# Side-chain replacements in a minibinder for a Nocardia STAS domain protein

The target is a STAS domain-containing protein from Nocardia. Its binding site combines one face of a helix with neighbouring strands and loops.

Target sequence: MNADASPHPEEPDVHLRVTLRGESLDFAACLTSALVFVQEQQQRRYIDSVSVIPGATTGLDRLPNERLYEGP

Starting binder, 77 residues: MVILAKNKKEAREKMEEYVRENIDKFKKRGKTEIVLAEVEDGSYYVMRFIMKDKGYLPNFWALSESTFEGLKEILEQ

Structure prediction before any mutation:
Amino acid sequence: MNADASPHPEEPDVHLRVTLRGESLDFAACLTSALVFVQEQQQRRYIDSVSVIPGATTGLDRLPNERLYEGP
Amino acid sequence: MVILAKNKKEAREKMEEYVRENIDKFKKRGKTEIVLAEVEDGSYYVMRFIMKDKGYLPNFWALSESTFEGLKEILEQ
Repeated sequence: MNADASPHPEEPDVHLRVTLRGESLDFAACLTSALVFVQEQQQRRYIDSVSVIPGATTGLDRLPNERLYEGP
Repeated sequence: MVILAKNKKEAREKMEEYVRENIDKFKKRGKTEIVLAEVEDGSYYVMRFIMKDKGYLPNFWALSESTFEGLKEILEQ
């Protein structure tokens, strides 16, 4: 992936912490993708499977399939 | 923007009013926008909206406390 693989580079990046099977993974995602992802996880999974973590996103991997979380 | 409300219904009403009052500003930006709410019973909500040429209806849903606080920090930057 390109270093700036954000679908919306003009948006702030959000630190997402995803908990799966008792393990936590941390990703960066643009605001649009982060919000769509959070909403989809809450609608289809346990509410606490995704958290937004305060702070900088420097050094975080991008959310897998970030571009697919585009909303309308 | 973080709205304080007495209950879920008031939170949604205040958020929708905020969007209506600021619609021209949001149309110019053409980007994802959010408004947050904190309710007296300790619950949290977000309304997400994008204004494009033909418009988009806002989406409203509940947040965990940690997600609310993280989004609030982003809005305050």

All structures and outcomes here are computed, so experiments might show different effects.

Initially, binder I34, R48, W61 and L71 surround L35 on the target helix. Binder W61 also meets target Q39 and, like the backbone of binder A62, hydrogen-bonds to target Q42. From the binder's second helix, L71, E73 and I74 reach target V52, P54 and V14, respectively. Binder T32 hydrogen-bonds to target T32.

Each mutant carries replacements in the binder and is compared with the parent, the best design so far.

## R48V

The R48V mutant is predicted to bind far less strongly than the parent. Arginine, on the third strand, lies against target L35; with valine, the binder cannot be placed reliably. The short, branched side chain probably lacks the necessary reach.

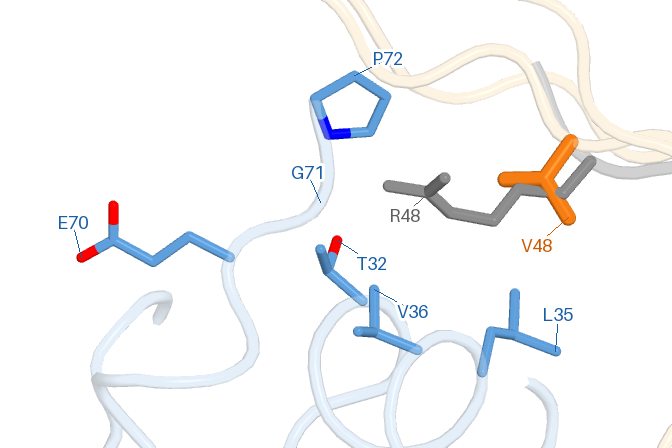
R48V, with the old side chain gray, the new one orange, and target residues including L35, V36 and P72 blue. Dashes in these pictures mark polar contacts in a single prediction; only those that persist from model to model count as bonds in the text.

## W61N

W61N is a probable large impairment. Tryptophan on the fourth strand contacts target L35, Q39 and Q42, whereas asparagine leaves the complex poorly defined. A small amide can form hydrogen bonds but presumably cannot replace the ring's broad packing surface.

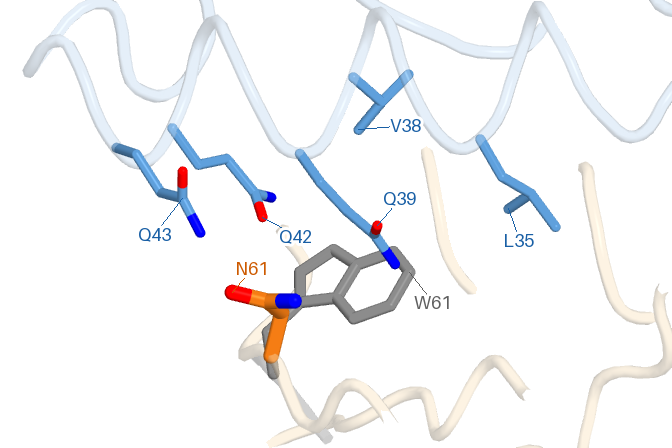
W61N beside target L35, V38, Q39 and Q42.

## I34A

Following I34A, the binder is expected to hold about as tightly as the parent, which is retained. This second-strand position loses most of its contact with target L35, while binder T32 settles against target T32, possibly compensating.

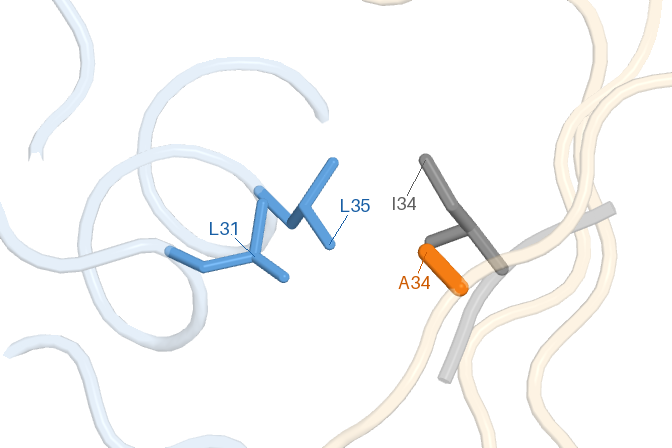
I34A with target L31 and L35.

## T32I

Predicted binding after T32I is reduced. The binder's loop threonine hydrogen-bonds to target T32, and the mutant has no dependable bound arrangement. Losing the hydroxyl or adding bulk could be responsible.

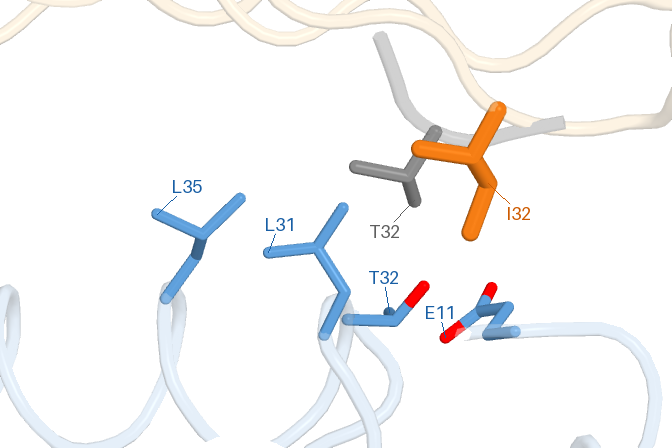
T32I near target E11, L31, T32 and L35.

## L63I

The L63I mutant binds about as strongly as the parent in the model and is not kept. Either isomer in this loop only grazes target Q42, so moving the branch appears to matter little.

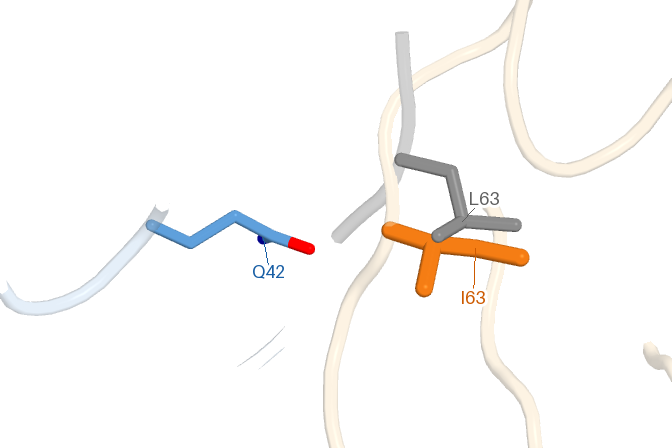
L63I beside target Q42.

## T67D

For T67D, the prediction is impaired binding. Threonine on the second helix lightly contacts target V38, V50, S51 and V52; with aspartate, the binder's placement becomes uncertain. A charge is probably costly among these valines.

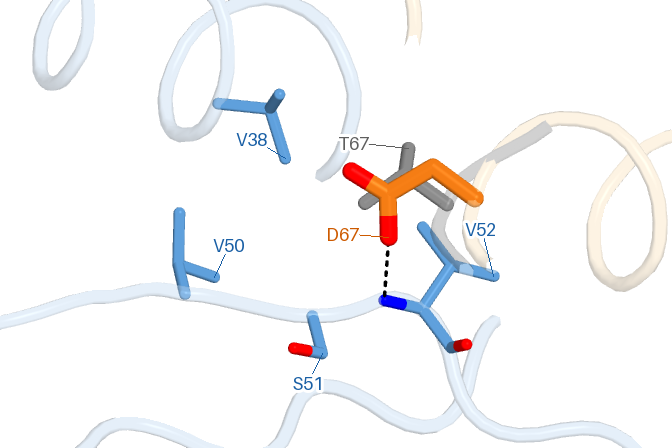
T67D facing target V38, V50, S51 and V52.

## R48K and L63E

Following R48K and L63E, the binder is expected to hold less tightly. The parent's residues rest on target L35 and brush target Q42, respectively, but the mutant yields no trustworthy complex. Keeping a positive charge at position 48 is insufficient in this pair, although either replacement could cause the loss.

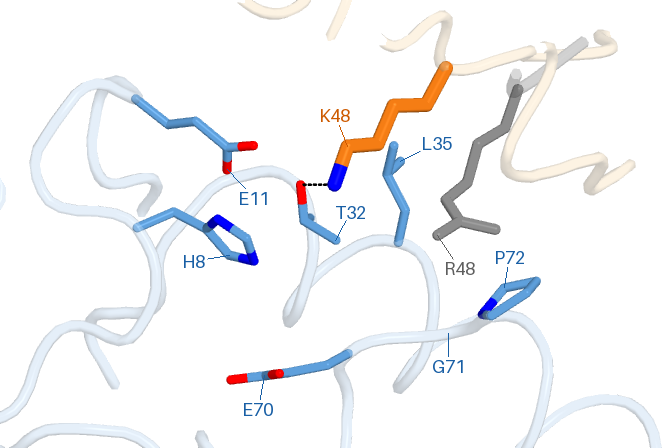
R48K with target residues including T32, L35, E70 and P72.

## T32S and G70I

Computed binding after T32S and G70I is reduced. Binder T32 originally bonds to target T32 and G70 skims target V52; the new contacts are uncertain. Serine keeps the hydroxyl but loses a methyl group, while isoleucine may crowd the second helix against the target. Their effects cannot be separated.

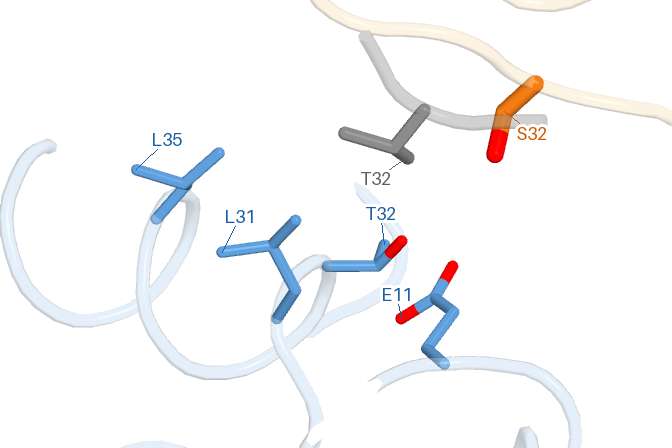
T32S near target E11, L31, T32 and L35.

## L71F

The L71F mutant is predicted to bind about as strongly as the parent and is set aside. The ring retains leucine's contacts with target L35 and V52 and adds target V14, L31, A34 and V38. Binder I34 also reaches target L31, but the hydrogen bond between the two T32 residues disappears. Broader contact need not mean a better interface.

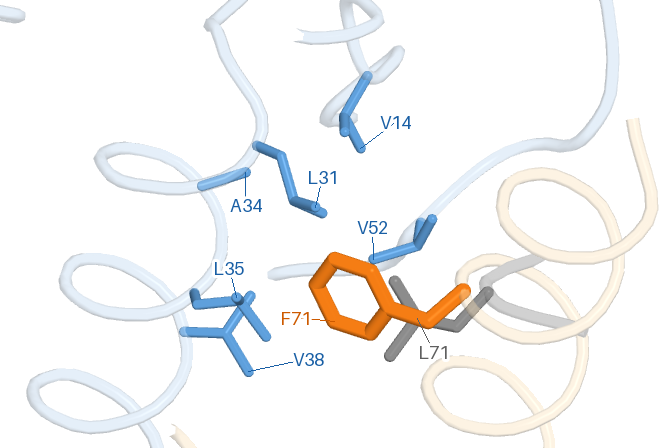
L71F among target V14, L31, A34, L35, V38 and V52.

## R48Y and S64D

R48Y with S64D is a probable severe impairment. Arginine had leaned on target L35, while the loop serine had no consistent partner; the mutant cannot be positioned with confidence. Arginine's loss is a plausible cause, given R48V, but the added aspartate may contribute.

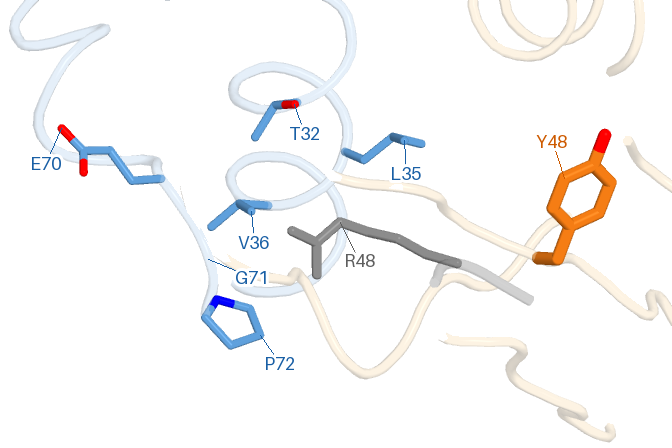
R48Y laid onto the parent's pose, near target T32, L35, V36 and P72.

## N59D

Following N59D, modelled binding stays about as tight, and the parent stands. On the fourth strand, a glancing contact with target Q39 becomes a hydrogen bond, and binder R48 meets target P72. Binder W61 loses its bond to target Q42, perhaps cancelling these gains.

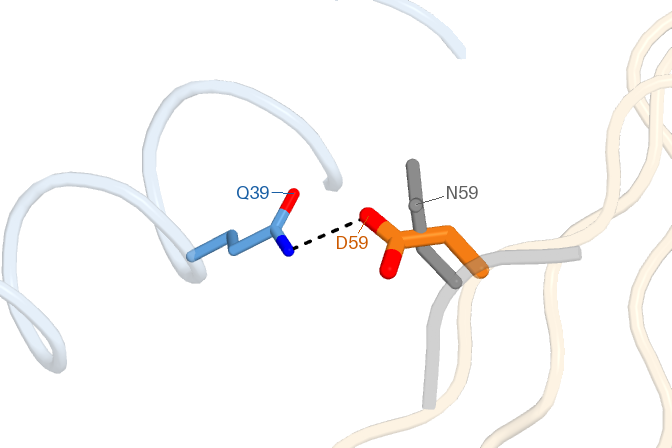
N59D beside target Q39.

## F26L

Predicted binding after F26L is essentially unchanged, so the parent remains. Neither residue at this first-helix position consistently contacts the target. The hydrogen bond from binder W61 to target Q42 again disappears, suggesting that it is dispensable.

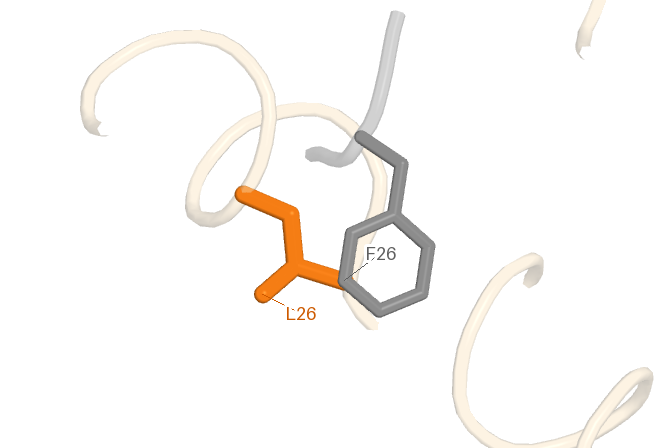
F26L, with no target residue close enough to draw.

## E73Y

The E73Y mutant is predicted to bind more strongly and becomes the parent. Glutamate on the second helix contacts target P54, while tyrosine covers both P54 and G55. An aromatic face plausibly suits the proline ring and exposed glycine backbone better than a carboxylate does.

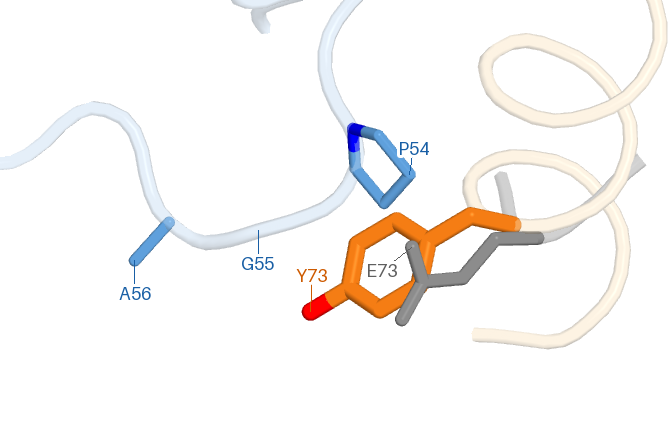
E73Y beside target P54, G55 and A56.

## N59V and L63V

N59V with L63V is a probable large improvement, and both join Y73 in the new parent. Binder N59, hydrogen-bonded to target Q39 in the E73Y design, gives way to a valine that only brushes target Q39 and P72. Binder V63 keeps a light contact with target Q42 and adds one with target I47.

Elsewhere, hydrogen bonds appear from binder S66 to target S51 and from binder T67 to the backbone of target V52. Valine favors extended backbones, so the pair may adjust the fourth strand and its following loop, seating the second helix better. Neither replacement can be credited alone.

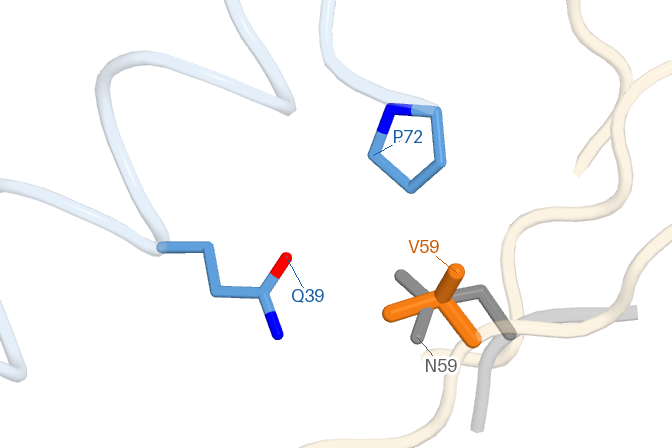
N59V with target Q39 and P72.

## K31A

Following K31A, the binder is expected to hold far less tightly, so lysine stays. In the parent, this loop residue lies against target H8; with alanine, no reliable complex emerges. Both lysine's reach and its charge, near acidic target residues, may matter.

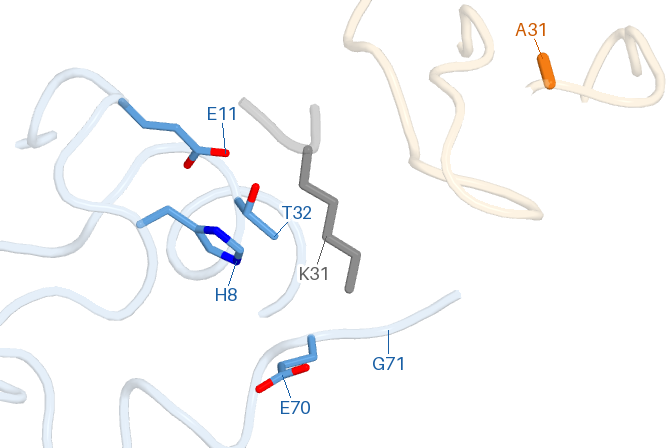
K31A laid onto the parent's pose, near target H8, E11, T32 and E70.

## E69L

Computed binding after E69L is improved, and the replacement is kept. Both side chains on the second helix only graze target P54, so direct contact does not explain the gain. Elsewhere, binder T32 meets target L31 and binder R48 hydrogen-bonds to target Q39, while binder L57 leaves target P72. The benefit may come from a small shift across the interface.

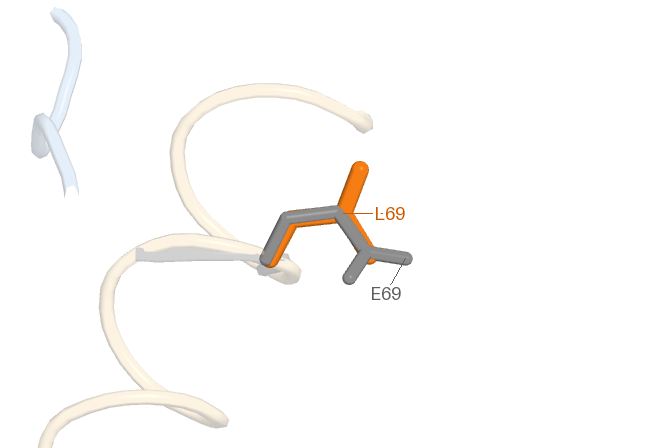
E69L, with no target residue near enough to be shown.

## E73Y, N59V, L63V and E69L together

The best design carries these four replacements and is predicted to bind far better than the starting binder, with a confidently modelled interface.

Final sequence: MVILAKNKKEAREKMEEYVRENIDKFKKRGKTEIVLAEVEDGSYYVMRFIMKDKGYLPVFWAVSESTFLGLKYILEQ

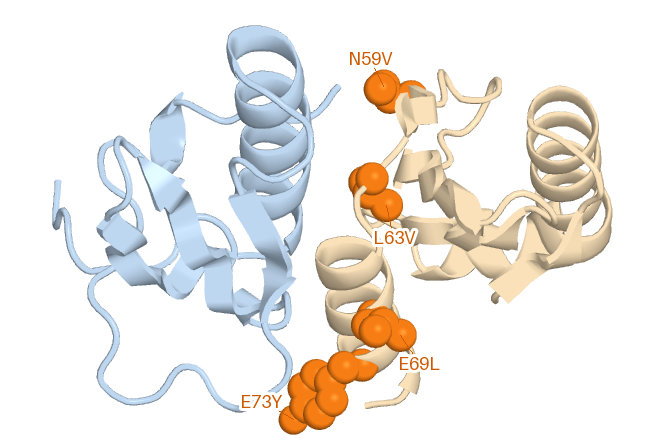
The final complex, with the target pale blue, the binder pale orange, and the side chains from N59V, L63V, E69L and E73Y as orange spheres.

## What this target wants from a binder

The predictions favor enclosing target L35 with binder R48, W61, I34 and L71. The long arginine and broad tryptophan appear especially important, whereas alanine at 34 and phenylalanine at 71 are tolerated without benefit. Hydrogen bonds border this patch, linking binder T32, R48 and the A62 backbone to target T32, Q39 and Q42, respectively.

Along the binder's second helix, the favored residues are a small, neutral threonine at 67 for the backbone of target V52, an aromatic at 73 for target P54 and G55, and leucine over glutamate at 69. Binder I74 supplies a nonpolar contact with target V14. The models also prefer the valine pair at binder positions 59 and 63, and a long lysine at 31.

They argue against shortening binder K31, R48 or W61, placing isoleucine at 32, or introducing a negative charge at 67. The pairs R48K with L63E, R48Y with S64D, and T32S with G70I are also disfavored.